The target is the type II restriction endonuclease EcoO109IR domain-containing protein from the Terrabacteria group, possibly just one domain of it.

Target sequence: MDNIEKQKILANAKKFFKERIIDKHIVNTKKCEDLSNFNVNPFLHKYLAQYAFGDSSPQSMAKALIYPRILGTSINTSFGTNMQYFCNEVLSSYASTTSGIDIEFVDCIDGRKKYAQIKSGPNCINKDDIKTITGHFKSIHNLARANKLQLNTTDCIVCVIYGKKDELNDHYKKINEYYPVYVGQDFWFRLTGDKEFYNDIINAFVEAGNDADSTKLINEVIDKLARKIEKAYDL

Starting minibinder sequence: SEKEELKRAHNALLEQVAAGEAGNDSESAREDRREYLRKFRRAYFKASDITLEERKFYLLQLVELEYRVN

This is the structural model for those sequences.
């Protein structure tokens, strides 16, 4: 893959990360000023505020609610929710017309055309996904036979955007018994021929985050929720 | 290490919760989320090599994720 194509993918990835991930995270952070979005137990949350932040003030209670919500959740949700947009906006040059296949590309390691389903992370699929994923691959093999095309079982693959192979859940391991699962660095290397491209994609996400100023936003949201907690519980 | 197991269990649970909130809310998906929650909870209480700050962080995560899974 030439440098112009790589830079185009990286530019589109940075735009995707900003518009679909970072901007959505900002919107979800603003929702945290609304007390109705939390299941507040004042005995539990006063204790947690004291334990984690050294006091049980409304501001520390707000932190105890907001920090686990925004630090652990919304970014991961946005990756899974937006995988179709990722394929269409970042990997559009590889878009497949085959039902049940997200992308098609020539693997830079073995020179073979691959038919791939794209997943975000190493733990994002469940037991039902095994049947769905393998069913789509069986359909591709049937179509190839009907059209007299040469297709190896290992030409149907699952590609996982981020993670490491030893992090794959048991559902991916079951799929990998029949269809290769390529994860993070290995996937991006096979797509691009560049061993460093996975790091470049990660850096595109970091750069998209640097363009967003969320520090003032988080503090404002904490203050607003704290005032609502104070009013609701006469603190 | 116990700390490494806790980090992995936490990250795995976050991915499963994200998948369910993205609309995959089948009975099988709910069973997976509950299993990952149990693994995270067990890893949290088993971990003895984490700092006080890490213990506070993971406790807040456990309370939030108990709510979101259930």
């Amino acid at each position: 893959m030439d440098n112009i194509e790589k830079q185009k993918i990286l530019a589109n990835a940075k735009k995707f990360f900003k518009e679909r991930i970072i901007d959505k995270h900002i919107v979800n952070t603003k929702k945290c000023e609304d007390l109705s979005n939390f299941n507040v137990n004042p005995f539990l949350h006063k204790y947690l505020a004291q334990y984690a932040f050294g006091d049980s003030s409304p501001q520390s209670m707000a932190k105890a609610l907001i920090y686990p919500r925004i630090l652990g959740t919304s970014i991961n949700t946005s990756f899974g929710t937006n995988m179709q947009y990722f394929c269409n906006e970042v990997l559009s040059s590889y878009a497949s017309t085959t039902s049940g296949i997200d992308i098609e590309f020539v693997d830079c390691i073995d020179g073979r055309k691959k038919y791939a389903q794209i997943k975000s992370g190493p733990n994002c699929i469940n037991k039902d996904d095994i049947k769905t994923i393998t069913g789509h691959f069986k359909s591709i093999h049937n179509l190839a036979r009907a059209n007299k095309l040469q297709l190896n079982t290992t030409d149907c693959i699952v590609c996982v955007i981020y993670g490491k192979k030893d992090e794959l859940n048991d559902h991916y391991k079951k799929i990998n018994e029949y269809y290769p699962v390529y994860v993070g660095q290995d996937f991006w290397f096979r797509l691009t021929g560049d061993k460093e491209f996975y790091n470049d994609i990660i850096n595109a996400f970091v750069e998209a985050g640097n363009d967003a100023d969320s520090t003032k936003l988080i503090n404002e949201v904490i203050d607003k929720l704290a005032r609502k907690i104070e009013k609701a519980y006469d603190l | 290490s116990e700390k490494e197991e806790l980090k992995r269990a936490h990250n795995a649970l976050l991915e499963q919760v994200a998948a369910g909130e993205a609309g995959n809310d089948s009975e099988s998906a709910r069973e997976d989320r509950r299993e990952y929650l149990r693994k995270f909870r067990r890893a949290y209480f088993k971990a003895s090599d984490i700092t006080l700050e890490e213990r506070k962080f993971y406790l807040l995560q456990l309370v939030e994720l108990e709510y979101r899974v259930n």

Every structure and binding outcome described here was predicted by computation, not measured.

## Candidate 1: position 16

The first swap was Q to L at position 16, in the binder's first helix. Q16 had hydrogen-bonded to the backbone of N123 and I125, in a loop of the target.

This candidate was predicted to bind far worse than the starting design, which remained the reference, the best design so far. The complex could no longer be modelled with confidence. A leucine side chain cannot form hydrogen bonds, so the binder probably lost a tie to the loop with nothing to compensate.

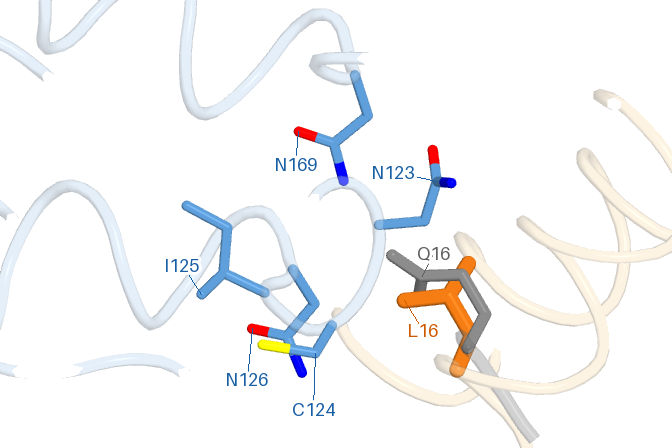
Q to L at binder position 16, with the old side chain in gray, the new one in orange and target residues N123 to N126 and N169 in blue. Throughout, dashed lines are the polar contacts of just the one model drawn; a bond that most other predictions lack is treated as absent in the text.

## Candidate 2: positions 16, 20 and 61

Here Q to L at position 16 came with G to A at position 20, also in the first helix, and Q to M at position 61, in the third. Q16 had bonded to the target loop, while G20 had no consistent contact. Q61 had rested against target P68 and hydrogen-bonded to its backbone.

Together the swaps were expected to reduce affinity sharply, and none was kept. No reliable binding arrangement emerged. Since the swap at position 16 had been enough to cause this alone, the result said little about the other two.

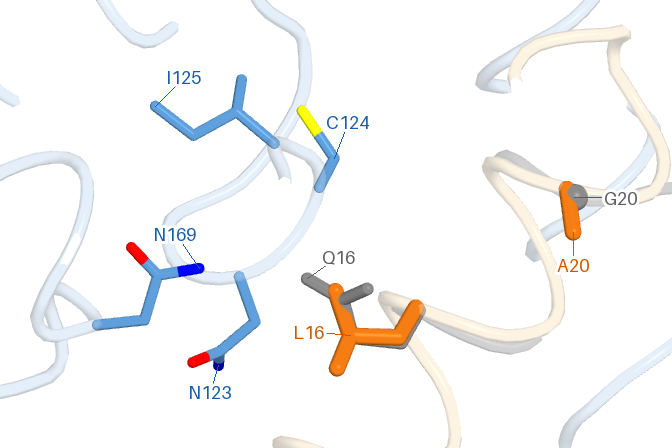
Q to L at position 16 and G to A at position 20, beside target N123, C124, I125 and N169.

## Candidate 3: position 36

In the binder's second helix, the swap was Y to S at position 36. The tyrosine had only grazed target N123 and N169.

The candidate scored far below the reference and was dropped. Its placement on the target became uncertain, which such light contacts hardly explain. The large ring may have supported the binder's own fold in a way that serine could not.

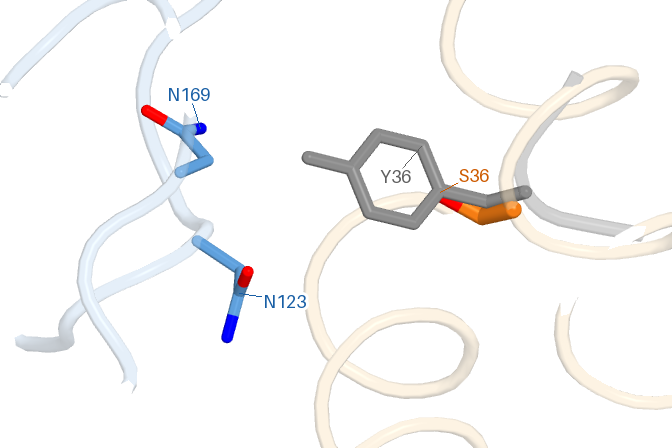
Y to S at position 36, near target N123 and N169.

## Candidate 4: position 52

This candidate carried L to A at position 52, in the third helix, where the leucine had brushed target Y51.

The swap was predicted to diminish binding, so the reference stood. The alanine made no lasting contact, and further along the helix, binder E64 stopped packing against target R69. A side chain long enough to reach Y51 may help to seat this helix.

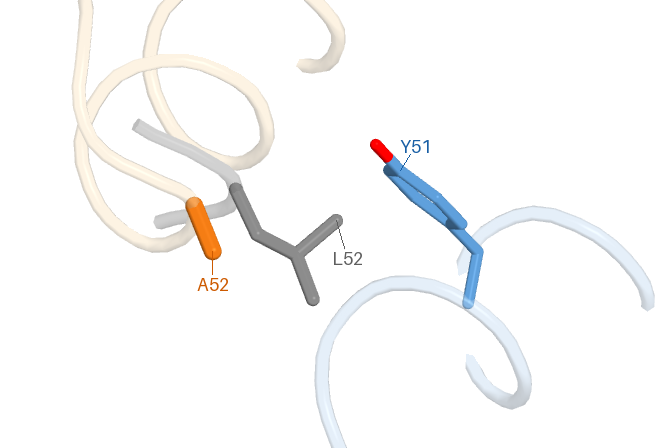
L to A at position 52, next to target Y51.

## Candidate 5: positions 38, 61 and 67

The swaps were R to Q at position 38, in the second helix, and Q to E at position 61 and Y to K at position 67, both in the third. R38 had no regular partner on the target. Q61 had touched target P68 and bonded to its backbone, and binder Y67 had lain against target N39.

This combination badly underperformed the reference in silico and was discarded. There was no trustworthy model of the complex. Charged glutamate cannot donate a hydrogen bond to a backbone carbonyl as glutamine can, and lysine lacks tyrosine's flat packing surface. Either might have mattered, but no swap could be singled out.

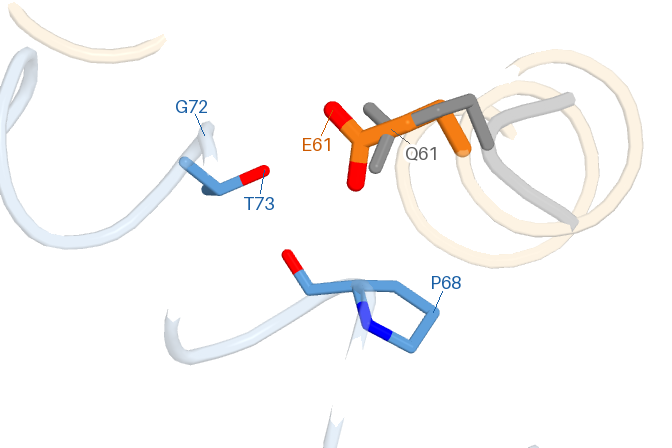
Q to E at position 61, with target P68, G72 and T73.

## Candidate 6: position 56

Next came K to L at position 56, in the third helix. The lysine had packed against target Y51 and A52.

The candidate was predicted to bind much worse and was not carried forward. It found no dependable position on the target. Lysine can lay its flexible carbon chain along a nonpolar surface while keeping its charged tip in water, and the shorter, branched leucine perhaps could not match that fit.

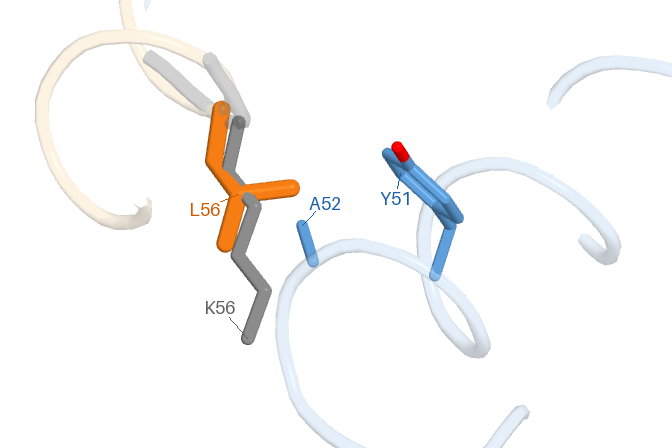
K to L at position 56, beside target Y51 and A52.

## Candidate 7: position 57

One residue along, the swap was F to W at position 57. The phenylalanine had made no consistent contact with the target.

This swap was predicted to boost binding, and the candidate became the reference. W57 packed against target Y67, P68, L71 and G72. The larger ring system apparently reached a mostly nonpolar helical surface that phenylalanine had left uncovered. Glycine has no side chain, so G72 probably left room for it.

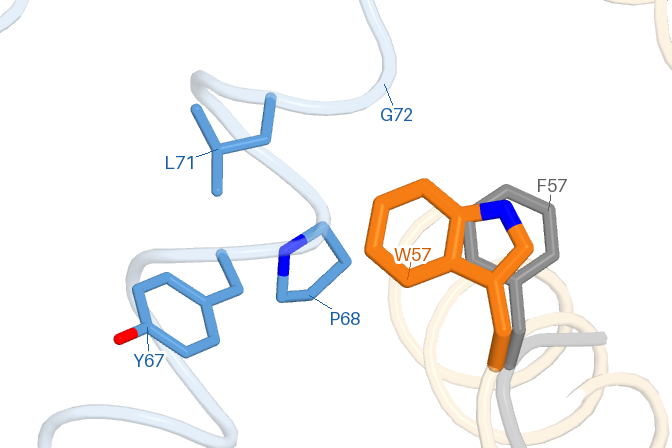
F to W at position 57, with target Y67, P68, L71 and G72.

## Candidate 8: position 16

Q to L at position 16 was tried again, now with W57 present. As before, Q16 had hydrogen-bonded to the backbone of target N123 and I125.

The candidate scored well below the new reference and was set aside. Once more the binder could not be placed with confidence. The added packing from W57 seemingly did not make up for the lost bonds to the loop.

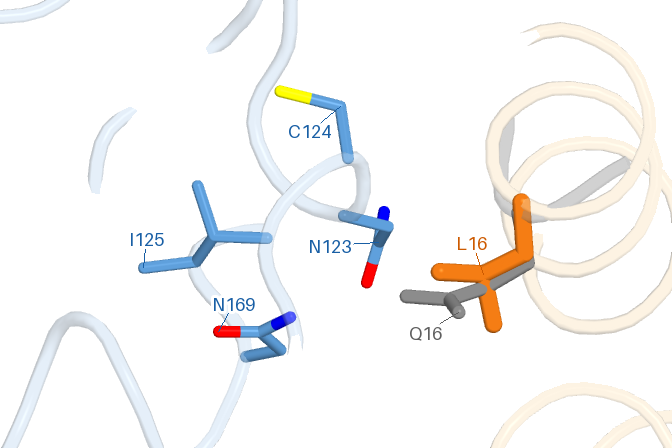
Q to L at position 16, with the variant laid onto the earlier design's pose beside target N123, C124, I125 and N169.

## Candidate 9: position 63

The swap was V to I at position 63, in the third helix. In the reference, the valine sat against target L44 and L48.

Although it added just one carbon, the swap was expected to reduce affinity greatly, and valine was retained. I63 still touched L48 but no longer L44. This suggested a snug site, where extra bulk disturbed the packing.

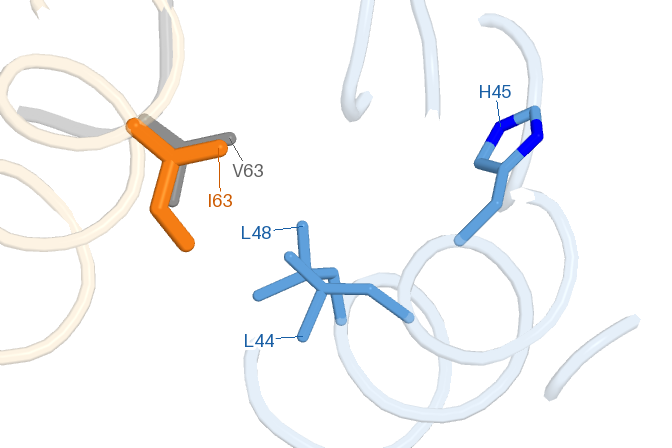
V to I at position 63, near target L44, H45 and L48.

## Candidate 10: positions 16, 45 and 52

This candidate combined Q to L at position 16, F to N at position 45 in the second helix, and L to E at position 52. Q16 had bonded to the backbone of target N123 and I125, F45 had no stable contact, and L52 had only skimmed target Y51.

It outperformed the reference in silico and replaced it, so all three swaps were carried forward. L16 packed against target N126, E52 hydrogen-bonded to target Y51, and N45 stayed clear of the target. Meanwhile, binder E15 lost its packing against target G121 and Y162, as did binder D32 against target N126.

Leucine at position 16 had been costly in every earlier candidate that carried it, so its effect evidently depended on its companions. The new bond to Y51 may have steadied the complex, or N45 may have acted through the binder's fold. Neither was tested alone.

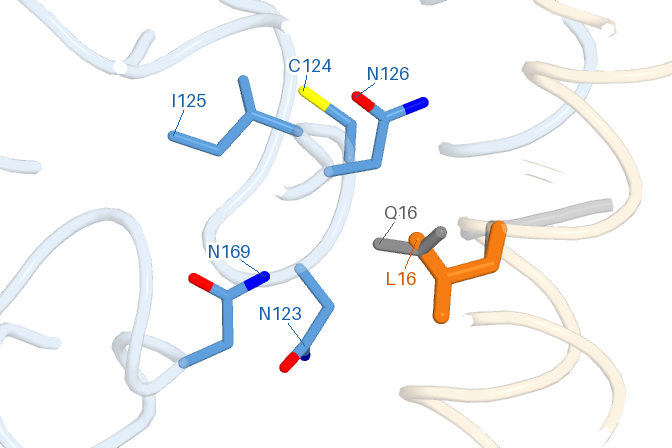
Q to L at position 16, with target N123 to N126 and N169.

## Candidate 11: position 41

In the second helix, the swap was R to I at position 41. The arginine had no persistent contact with the target.

The candidate was predicted to bind far worse, leaving the reference unchanged. I41 did not engage the target either. Binder E15 regained target G121, but binder E52 lost its hydrogen bond to target Y51. The effect was presumably indirect, perhaps because isoleucine suits a helix less well than arginine, and the contacts did not explain its size.

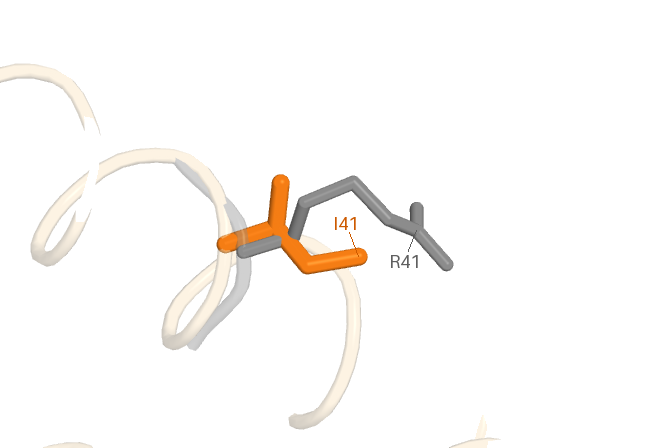
R to I at position 41, with no target residue close enough to be drawn.

## Candidate 12: positions 15, 19 and 67

The swaps were E to D at position 15 and A to S at position 19, in the first helix, plus Y to Q at position 67. E15 had packed against target N76, N123 and C124 and hydrogen-bonded to the backbone of N123 and C124. A19 had grazed target C124, and binder Y67 had rested on target N39.

The set scored below the reference and was not kept. D15 held on to N123 and still touched C124, but lost N76 and the bond to C124. New hydrogen bonds linked binder S19 to the backbone of target C124, binder Q67 to that of target N39, and binder E21 to target T77. At target P68, however, binder W57 lost its packing and binder Q61 its hydrogen bond. The new bonds apparently did not offset the losses, though the cost could not be assigned to one swap.

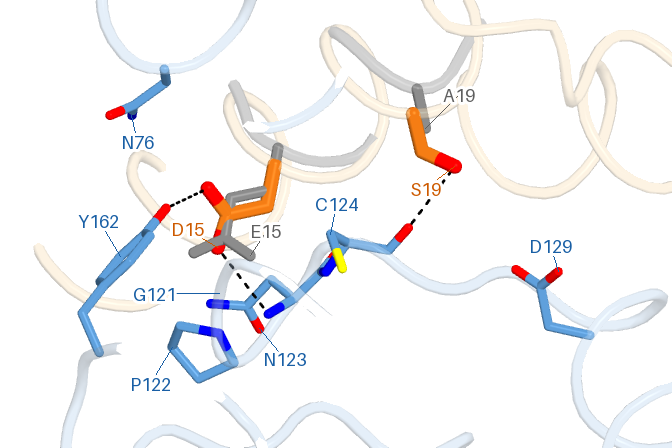
E to D at position 15 and A to S at position 19, with target N76, G121 to C124, D129 and Y162.

## Candidate 13: position 60

This swap was L to Y at position 60, in the middle of the third helix. The leucine had nestled among target L48, A52, F53, A64 and P68.

Tyrosine was predicted to diminish binding severely, so leucine stayed. No convincing complex was obtained. The nonpolar pocket was probably too tight for the ring and a poor home for its hydroxyl group.

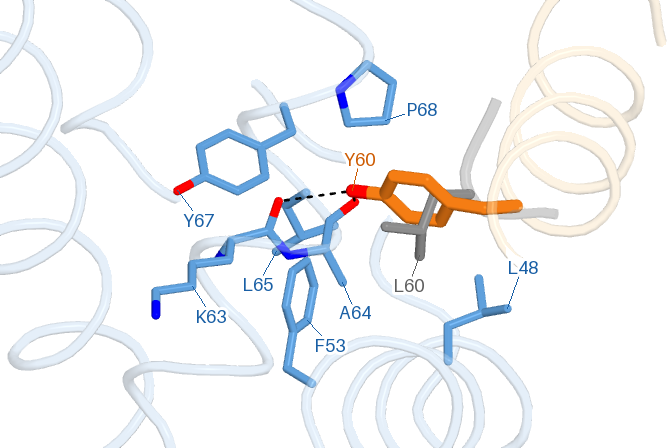
L to Y at position 60, among target L48, F53, K63, A64, L65, Y67 and P68.

## Candidate 14: position 15

The swap was E to R at position 15. The glutamate had lain against target N76, N123 and C124, bonding to the backbone of the latter two.

The candidate underperformed by a wide margin in silico and was dropped. The binder's position was left unresolved. Glutamate can accept hydrogen bonds from backbone NH groups, whereas arginine is a bulkier donor of opposite charge, so it probably could not hold the loop in the same way.

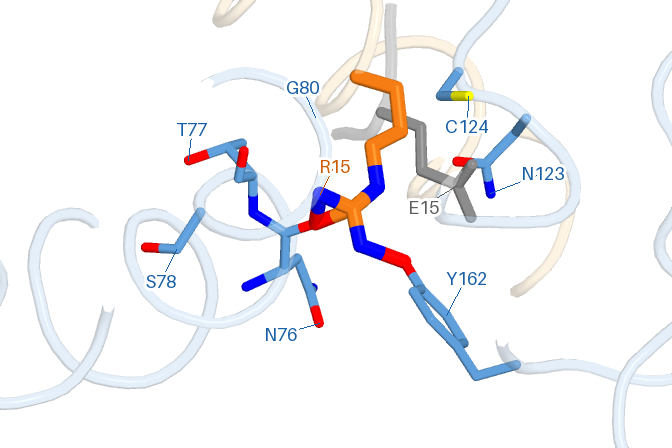
E to R at position 15, with target N76, T77, S78, G80, N123, C124 and Y162.

## Candidate 15: position 65

In the third helix, the swap was L to F at position 65. The leucine had no sustained contact with the target.

This was expected to reduce affinity, and the reference was retained. F65 found no partner either. Binder K39 gained a salt bridge with target D170 and binder K56 a hydrogen bond to the backbone of target Y51, but binder W57 came away from target P68. The larger ring may have nudged the helix, and as in candidate 12, new polar contacts did not seem to repay the lost packing.

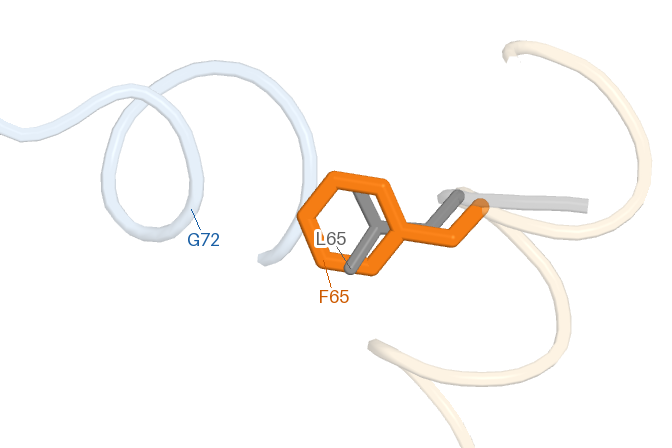
L to F at position 65, near target G72.

## Candidate 16: position 61

Q to M at position 61, earlier part of candidate 2, was now made alone. Q61 had packed against target P68 and hydrogen-bonded to its backbone.

The swap was expected to enhance affinity, and the candidate became the reference. M61 gave up the hydrogen bond but packed against both P68 and G72. Elsewhere, binder L14 met target N76, binder E15 regained target G121, and binder E21 bonded to target T77. A flexible, nonpolar side chain probably suited the patch shared with W57 better than a polar one did.

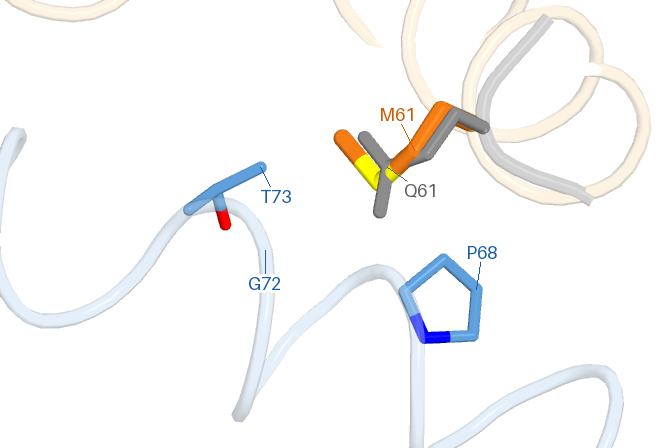
Q to M at position 61, with target P68, G72 and T73.

## The best design

Candidate 16 was the best overall, with a confidently modelled interface, and it was predicted to bind far better than the starting design. It carried Q to L at position 16, F to N at 45, L to E at 52, F to W at 57 and Q to M at 61.

Final sequence: SEKEELKRAHNALLELVAAGEAGNDSESAREDRREYLRKFRRAYNKASDITEEERKWYLLMLVELEYRVN

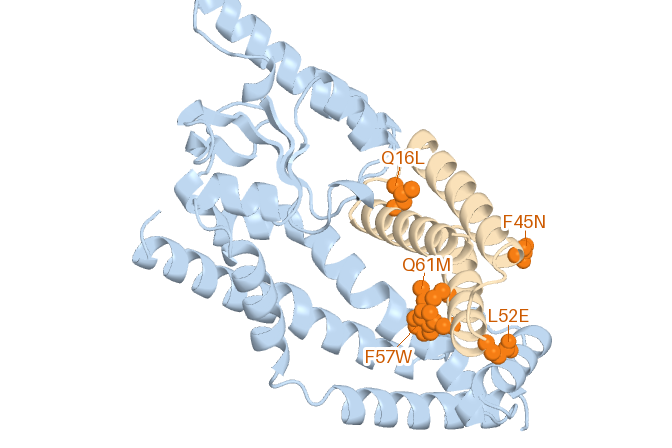
The whole final complex, with the target in pale blue, the binder in pale orange and the side chains that differ from the start as orange spheres.

## What the predictions favor

Along the binder's third helix, the predictions favor closely fitted nonpolar packing. That means tryptophan at position 57 and methionine at 61 over target P68 and G72, leucine at 60 in the pocket around target L48 and F53, and valine at 63 against target L44 and L48. Lysine at 56 and a side chain at 52 that reaches target Y51 complete this face. Binder L59, E64 and R68 also contact the target, but were never varied.

At the target loop around N123 and C124, the models favor glutamate at binder position 15 as a backbone hydrogen-bond partner. Position 16 appears to need glutamine unless other changes support leucine, which was tolerated only alongside N45 and E52. Binder N24, S26, S28 and D32, also untested, add polar contacts along target N126 to D129.

The predictions argue against extra bulk at binder positions 60 and 63, leucine at 56, arginine at 15, and trading packing on target P68 for polar contacts elsewhere. They also favor keeping binder Y36, R41 and L65, since the swap tried at each lowered predicted binding even though these residues had little or no contact with the target.